# Substitutions in a nanobody against a PI3K regulatory subunit

The target is phosphatidylinositol 3-kinase regulatory subunit alpha-like, from Percomorphaceae.

Target sequence: MSSEGFQYRALYDYKKEREEDIDLHVGDMLLVSKGALLALGCSNGAEERPSEIGWLPGFNETTQEKGDFPGTYVEFVGRKRMSPPTPKPRPARPPSAASARTDSESEGE

Starting nanobody (numbered sequentially, like the target): QVQLVESGGGSVQPGGSLRLSCVVSGYTFRVATTGWFRQVPGKGLEWVSGIHTSYGLTYYADSVKGRFTISQDNAKNTVYLQMNSLKPEDTAMYYCAADILPPGSPYFDDYWGKGTQVTVSS

Predicted structure:
Amino acid sequence: MSSEGFQYRALYDYKKEREEDIDLHVGDMLLVSKGALLALGCSNGAEERPSEIGWLPGFNETTQEKGDFPGTYVEFVGRKRMSPPTPKPRPARPPSAASARTDSESEGE
Amino acid sequence: QVQLVESGGGSVQPGGSLRLSCVVSGYTFRVATTGWFRQVPGKGLEWVSGIHTSYGLTYYADSVKGRFTISQDNAKNTVYLQMNSLKPEDTAMYYCAADILPPGSPYFDDYWGKGTQVTVSS
């Protein structure tokens, strides 16, 4: 429904620990949908405190990878209008081992 | 086609229990998060509980902590809401919503069920 998302910047390197995770590199830009945060009860400013959310599902805009990442490794940057993916060449990357929280909130519809 | 189907609603006395189910079907990728929301006629939608699917982290609105438990059975693509110690103020239409990672999009899409009614009255 909403095309709004929330942007975060990686503060630390993170090496994925599960197949569902993504790597982070310092300075990477992450995008998380409003719907994903709403399902976890994050609204009314809670989106700005990712360290209190725990694990976030999203899109690493820098590496073009989707998956889970730790909220304690990122800082809130701002809001972004979400749009369909723009086709772009994917750089070949040799991965190291793999292939090539909560507030009580309610919002009305 | 992605579909979310809630079930398990009904009428109970105060202090009773119900278990809601949300079955997710038709997706071609991973469900990232699932949440339960409720709505009383004439009022806005209220978030109740949520779960981060991969890590199993659970979250609750203050009004339901200690009484409601969210859980999942990923083999059945199902999320549950166990509701104990029900109160008249828990009366509402309950909806599940899921955020799903579609292939070909960098974003998650959210999908909603049609709801299941819970009525708590003496």

All structures and binding outcomes here are computed predictions, not experimental measurements.

(1) The first variant combines Arg30Gln in CDR1 with Phe108Tyr in CDR3. Binder Arg30 forms a salt bridge with target Asp68 and touches Glu20, while Phe108 lies against target Ser33, Pro57 and Gly58. The variant underperforms the starting design in silico and is set aside. The nanobody settles differently, with Gln30 making no lasting contact and Tyr108 reaching only target Gly58. Both the lost charge pair and the reduced ring contact could contribute.

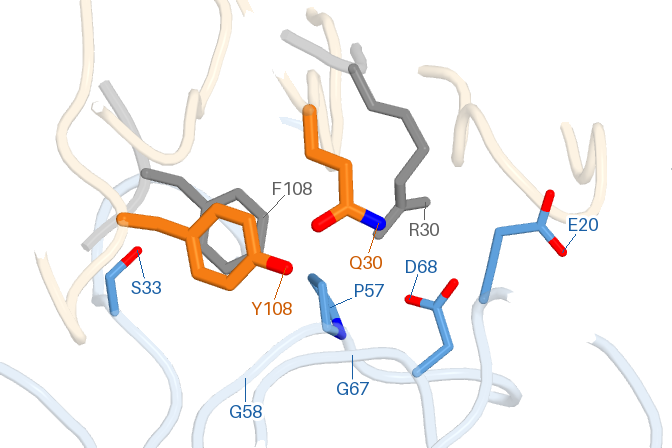
Phe108Tyr and Arg30Gln near target Glu20, Ser33, Pro57, Gly58 and Asp68, with old side chains gray, new ones orange and target residues blue. Only one of the repeated predictions is pictured each time, with dashes for its possible hydrogen bonds; the text goes by what most predictions agree on, which may be fewer bonds.

(2) Ala32Tyr enlarges a CDR1 residue that rests on target Pro57, and Leu57Glu places a charge in CDR2 where leucine meets target Trp55. The pair is predicted to be deleterious. Tyr32 extends to target Gly67 and Asp68, and Glu57 hydrogen-bonds to the Trp55 backbone. However, the binder moves, and its Asp99 loses a hydrogen bond to the target Ala36 backbone. The new contacts apparently do not repay the rearrangement.

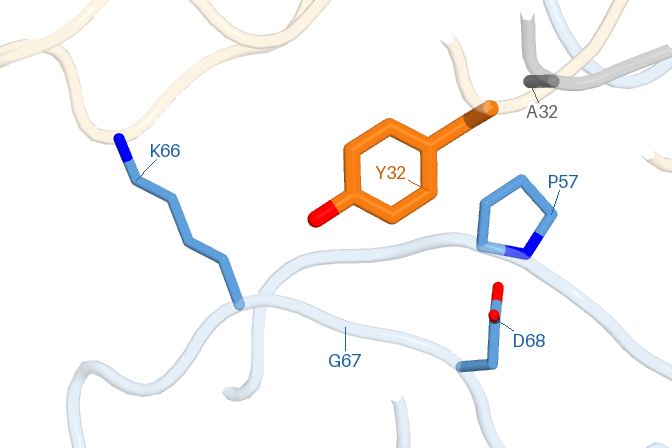
Ala32Tyr with target Pro57, Lys66, Gly67 and Asp68.

(3) Asp99Arg and Tyr107Phe both alter CDR3. Asp99 lies against target Gly35 and Ala36, hydrogen-bonding to Ser33 and the Ala36 backbone. Tyr107 contacts target Met82 and Ser83 and hydrogen-bonds to the latter's backbone. This variant is predicted to bind more weakly than the starting design. In an altered orientation, Arg99 still touches Gly35 and Ala36 and Phe107 still touches Met82, but their hydrogen bonds are gone, a plausible source of the decline.

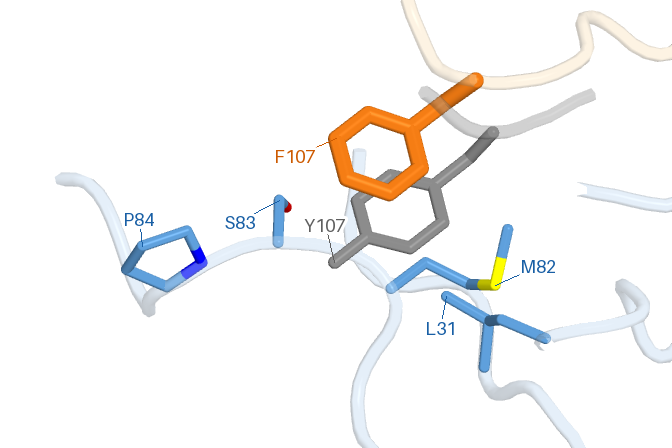
Tyr107Phe with target Leu31, Met82, Ser83 and Pro84.

(4) Arg30His replaces the partner of target Asp68, and Tyr59Gln replaces a CDR2 ring that covers target Leu40 and hydrogen-bonds to the Ile53 backbone. The combination is predicted to be strongly deleterious, so the starting design remains the reference. His30 finds no stable partner, and Gln59 only grazes Leu40. Histidine is shorter than arginine and mostly uncharged, and glutamine offers little nonpolar surface, so two separate anchors probably weaken together.

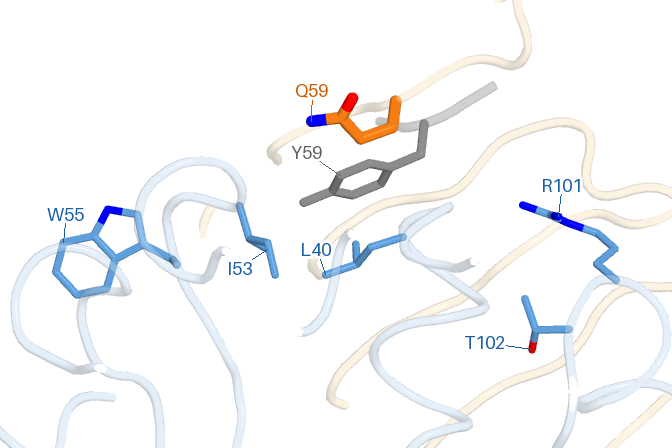
Tyr59Gln with target Leu40, Ile53, Trp55, Arg101 and Thr102.

(5) Asp99Val and Pro103Asp are made in CDR3, where Asp99 hydrogen-bonds to target Ser33 and Ala36, and Pro103 has only slight contact with target Lys66. The variant outperforms the starting design in silico and becomes the best design so far, carrying both substitutions forward. Val99 sits against target Gly35 and Ala36, while Asp103 remains at the margin of Lys66. Binder Thr33 and Arg30 gain hydrogen bonds to the backbones of target Ala36 and Glu20, respectively. Valine may suit this small nonpolar helical patch better than a carboxylate, which is costly to shield from water, but its effect cannot be separated from that of Asp103.

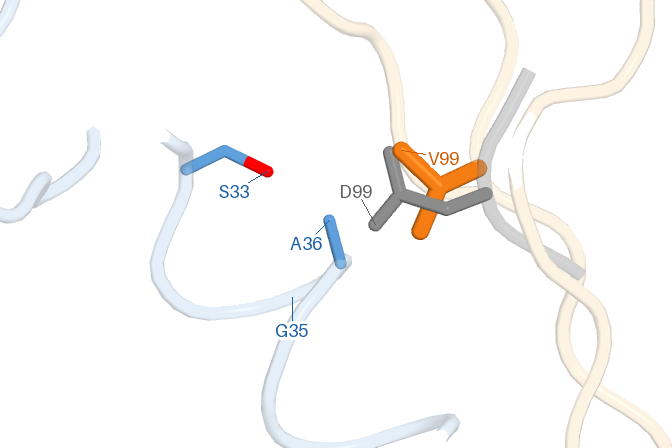
Asp99Val with target Ser33, Gly35 and Ala36.

(6) Tyr55Arg in CDR2 is paired with Asp109His in CDR3. Tyr55 contacts target Arg18, Asp21 and Trp55 and hydrogen-bonds to Asp21, whereas Asp109 has no persistent partner. The change is predicted to be neutral and is not kept. With the binder repositioned, Arg55 forms a salt bridge with target Asp21, hydrogen-bonds to Tyr14 and still meets Trp55. It also approaches the positive charge of target Arg18, which may offset these gains. His109 stays unengaged.

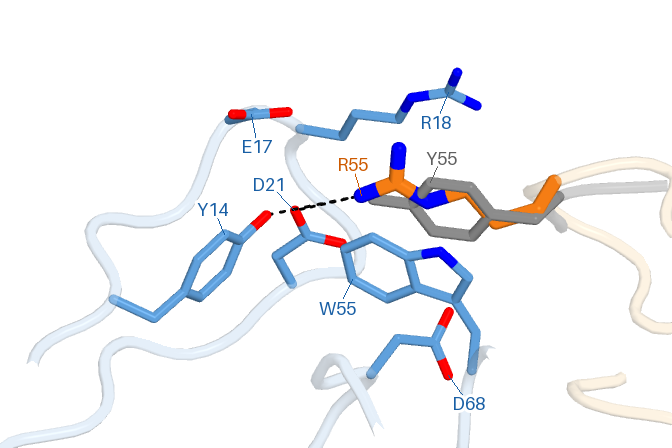
Tyr55Arg with target Tyr14, Glu17, Arg18, Asp21, Trp55 and Asp68.

(7) Arg30Asp reverses the charge of the residue that engages target Asp68 and Glu20. Gly50Met adds a long side chain in CDR2, where glycine lightly brushes target Ala39 and Leu40. The variant greatly underperforms the best design so far in silico. No reliable binding geometry emerges, so any explanation rests on the earlier structure. There, Asp30 would face acidic residues and Met50 could crowd the target helix.

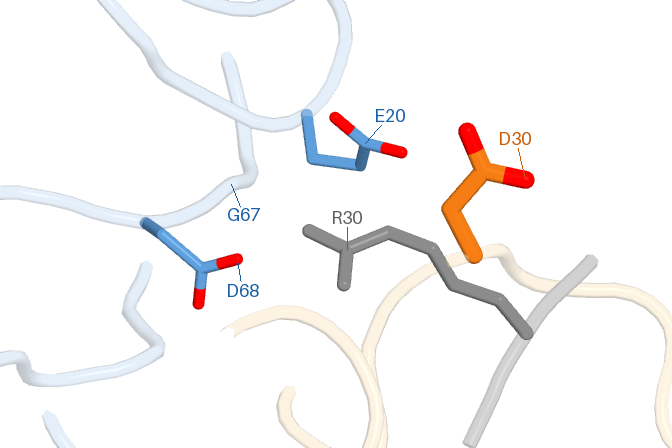
Arg30Asp, laid onto the earlier design's pose, with target Glu20, Gly67 and Asp68.

(8) Gly35Tyr introduces a ring at a CDR1 position just within reach of target Ala39. Tyr59Gly removes the side chain that engages target Leu40 and Ile53. Binding is predicted to be much weaker, and the variant is discarded. Its placement on the target is too uncertain to assign contacts. Presumably it adds bulk where the helix leaves little room while uncovering Leu40.

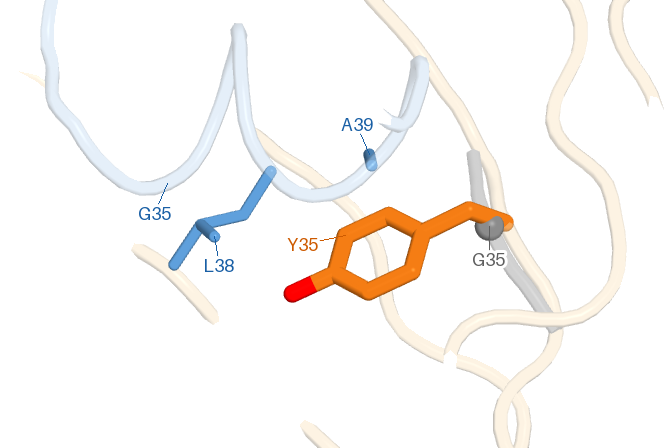
Gly35Tyr, laid onto the earlier design's pose, with target Gly35, Leu38 and Ala39.

(9) Gly50Glu and Gly104Ser replace glycines that make only glancing contact, the first with target Ala39 and Leu40, the second, in CDR3, with target Lys66. Together they are predicted to be strongly deleterious. Glu50 presses against Leu40, Ser104 skims target Pro85, and the displaced binder loses the contacts of its Thr33 with target Ala36 and Pro57. A charged group beside leucine is a likely penalty. Since methionine at position 50 also accompanies a large decline, space may be limiting as well.

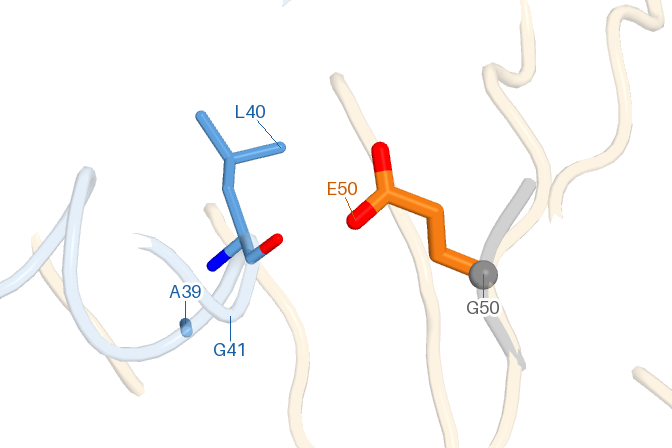
Gly50Glu, with the old binder laid onto the new pose, near target Ala39, Leu40 and Gly41.

(10) Ser54Tyr and Val99Ile each enlarge a contact residue. Ser54, in CDR2, touches target Glu20 and hydrogen-bonds to Asp68 and, through its own backbone, to Arg18. Val99 lies against target Gly35 and Ala36. The variant underperforms in silico and is dropped. Tyr54 lies along Arg18 and Glu20 and bonds to the target Glu19 backbone, but forfeits the serine's hydrogen bonds. Ile99 keeps the valine's partners, while binder Thr33 loses its bond to Ala36. Either site may favor the smaller residue.

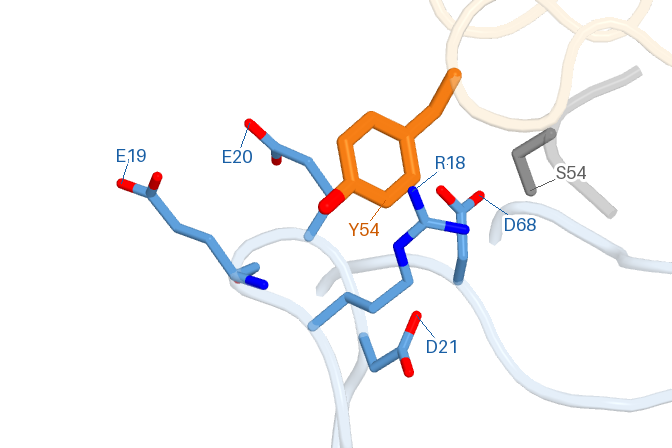
Ser54Tyr with target Arg18, Glu19, Glu20, Asp21 and Asp68.

(11) Phe29Leu shrinks a CDR1 residue that touches target Lys66, and Leu57Gln makes a neighbor of target Trp55 polar. Predicted binding is essentially unchanged, and neither substitution is retained. Leu29 loses the lysine contact, Gln57 hydrogen-bonds to the Trp55 backbone, and binder Ser54 releases target Asp68. The lost contacts may be dispensable, or the new bond may compensate for them.

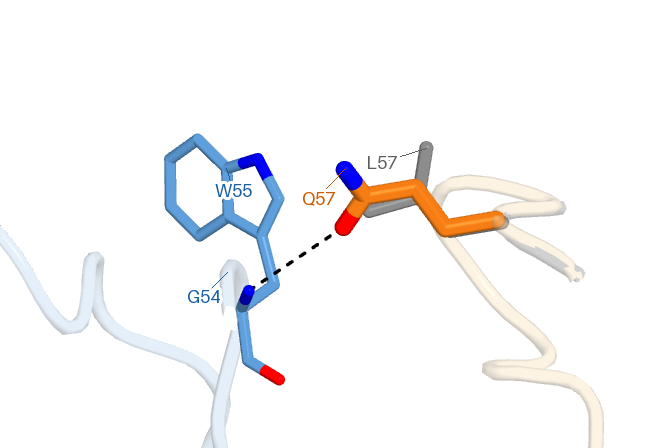
Leu57Gln, with the old binder laid onto the new pose, near target Gly54 and Trp55.

(12) Thr34Asn in CDR1 and Asp110Glu in CDR3 change residues that only just reach target Ala39 and Gly35, respectively. The pair is predicted to be neutral, leaving the best design so far in place. Asn34 remains peripheral, while the longer Glu110 makes fuller contact with Gly35. As the binder adjusts, its Leu101 and Tyr107 gain contacts and its Thr33 and Ser54 lose some, changes that appear to cancel.

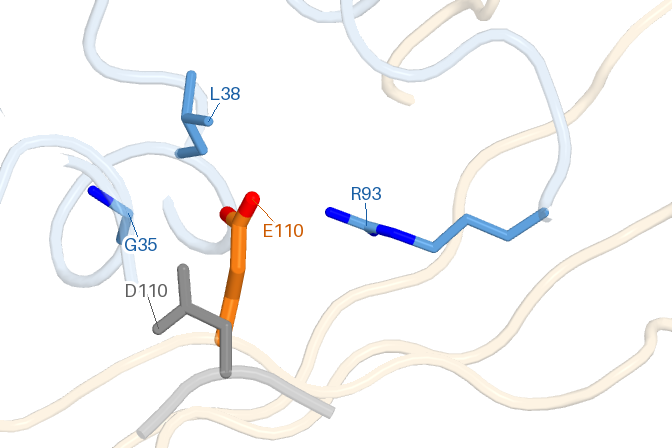
Asp110Glu, with the old binder laid onto the new pose, near target Gly35, Leu38 and Arg93.

(13) Leu57Tyr places an aromatic ring where leucine meets target Trp55. Ser105Arg alters a CDR3 residue whose backbone hydrogen-bonds to target Lys66. This variant is predicted to bind more weakly and is not carried forward. Tyr57 still contacts Trp55 and Arg105 keeps the backbone bond, so the contacts do not explain the result. Positive charge near Lys66 is one possible cost.

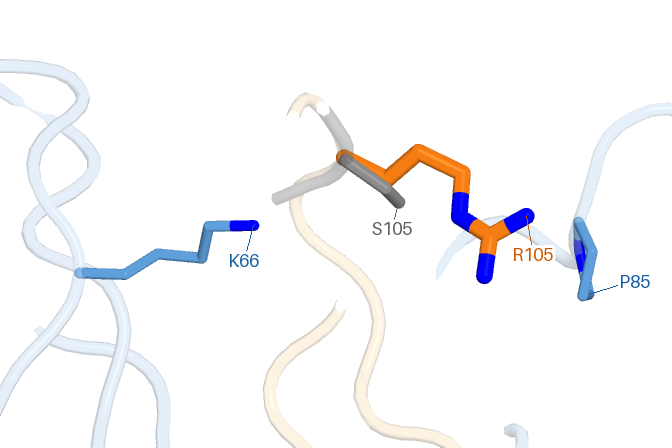
Ser105Arg with target Lys66 and Pro85.

(14) Arg30His is now combined with Tyr55Met. Arg30 engages target Glu20 and Asp68, and Tyr55 spans target Arg18, Asp21 and Trp55. The variant underperforms by a wide margin in silico. His30 again has no lasting contact, and Met55 retains only Trp55, lacking a group to donate a hydrogen bond to Asp21. The binder probably loses much of its hold on the target's acidic residues.

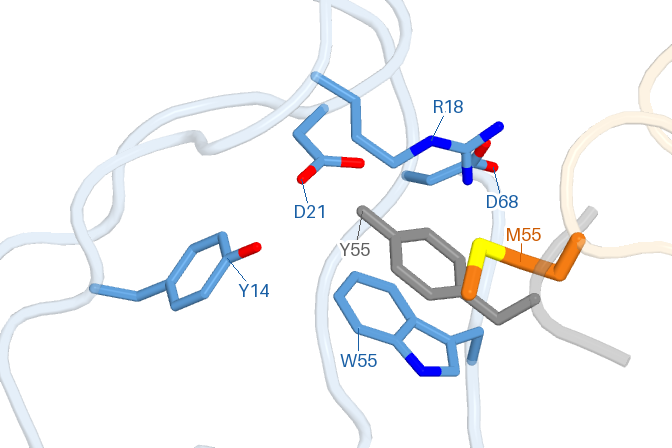
Tyr55Met with target Tyr14, Arg18, Asp21, Trp55 and Asp68.

(15) Pro106Leu and Asp110Tyr modify CDR3, where Pro106 rests against target Phe59 and Asp110 grazes target Gly35. The pair is predicted to be deleterious and is set aside. Leu106 keeps the Phe59 contact and Tyr110 lies against Gly35, although the binder sits differently. No lost contact accounts for the decline, but removing proline may loosen the loop.

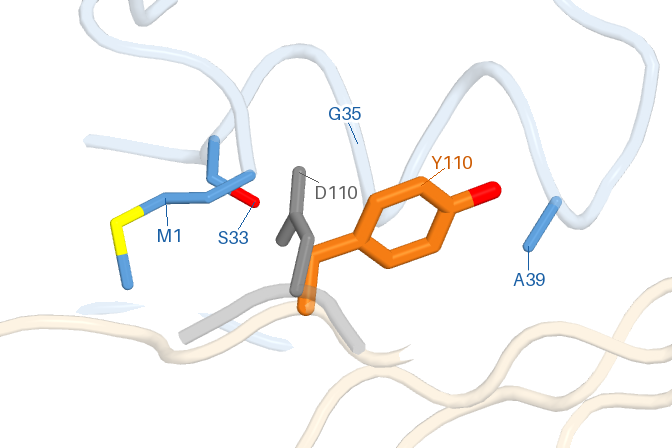
Asp110Tyr with target Met1, Ser33, Gly35 and Ala39.

(16) Thr33Val in CDR1 is combined with Asp109His. Thr33 contacts target Leu40 and Pro57 and hydrogen-bonds to the Ala36 backbone, while Asp109 has no regular partner. The variant is predicted to bind more tightly and becomes the best design so far, with both substitutions retained. Val33 gives up the hydrogen bond but nestles among target Ala39, Leu40 and Pro57, and His109 only brushes target Met1. In the adjusted complex, binder Leu101, Tyr107 and Phe108 gain contacts with target Lys66, Phe59 and Gly67, respectively, while Phe29, Arg30 and Ser54 lose some interactions. Exchanging a hydroxyl for a methyl group plausibly suits these nonpolar surroundings. Asp109His also occurs in the neutral variant 6, which points toward Val33 without isolating it.

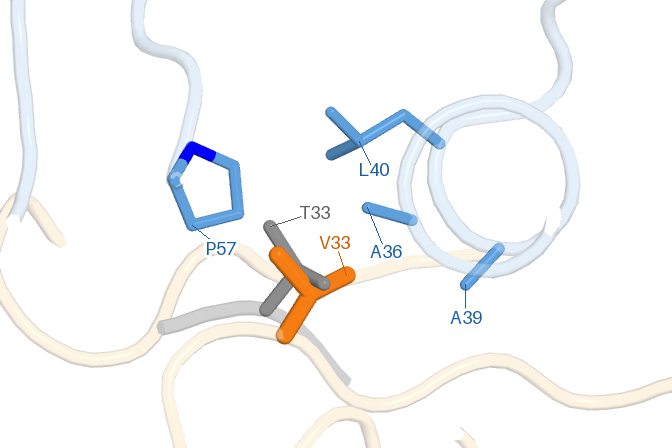
Thr33Val with target Ala36, Ala39, Leu40 and Pro57.

(17) His52Asn replaces a CDR2 ring that contacts target Trp55 and hydrogen-bonds to Asp68. Val99Leu lengthens the residue facing target Ala36. The combination is predicted to be strongly deleterious and is not kept. Asn52 makes only faint contact with target Leu40, Trp55 and Asp68. Leu99 reaches Gly35 and Ala36, but the binder is displaced, losing contacts with target Leu38, Phe59 and Gly67. Loss of the histidine ring and extra bulk beside the helix are both plausible causes.

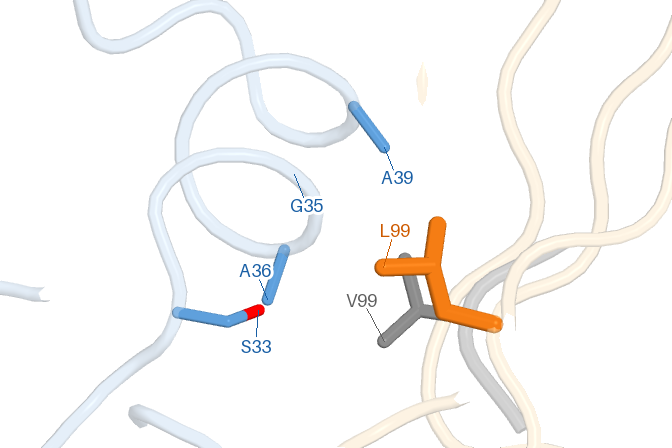
Val99Leu with target Ser33, Gly35, Ala36 and Ala39.

The best design overall is variant 16, which carries Thr33Val, Asp99Val, Pro103Asp and Asp109His. It greatly outperforms the starting design in silico, and its interface is predicted with confidence.

Final sequence: QVQLVESGGGSVQPGGSLRLSCVVSGYTFRVAVTGWFRQVPGKGLEWVSGIHTSYGLTYYADSVKGRFTISQDNAKNTVYLQMNSLKPEDTAMYYCAAVILPDGSPYFHDYWGKGTQVTVSS

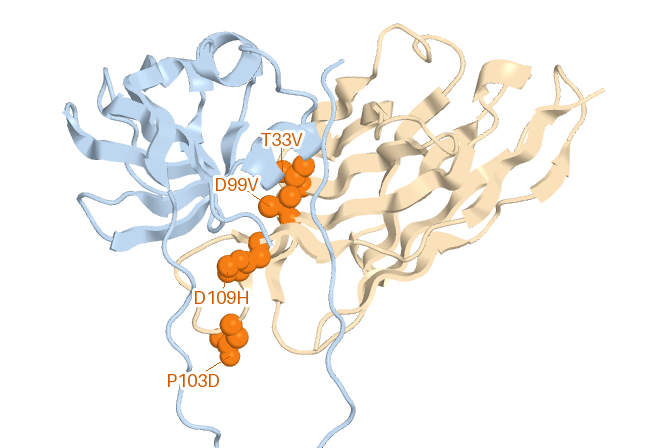
The final complex, with the target pale blue, the binder pale orange and side chains that differ from the start as orange spheres.

Because every variant changes two positions, preferences at single sites remain inferences. Around target Ala36, Ala39, Leu40 and Pro57, the predictions favor compact nonpolar residues, with valine at binder positions 33 and 99. Arginine, isoleucine and leucine at 99 all occur in variants predicted to bind more weakly. Binder Gly35 and Gly50 appear best left small, with Tyr59 covering target Leu40. Framework Phe37 and Trp47 also contact this helix, but are not varied.

On the polar side, the predictions favor Arg30 and His52 against target Asp68, a small Ser54 beside target Glu20, and a hydrogen-bond donor at 55 that reaches both Asp21 and Trp55, as tyrosine or arginine does. In CDR3, they support keeping Pro106, Tyr107 and Phe108 over target Pro57, Gly58, Phe59 and Met82. Conservative changes at binder positions 29, 34 and 110 appear tolerated. The changes to avoid, on these predictions, are removing the positive charge at 30, stripping the rings from 52 or 59, and placing bulk or charge against the target's nonpolar helix.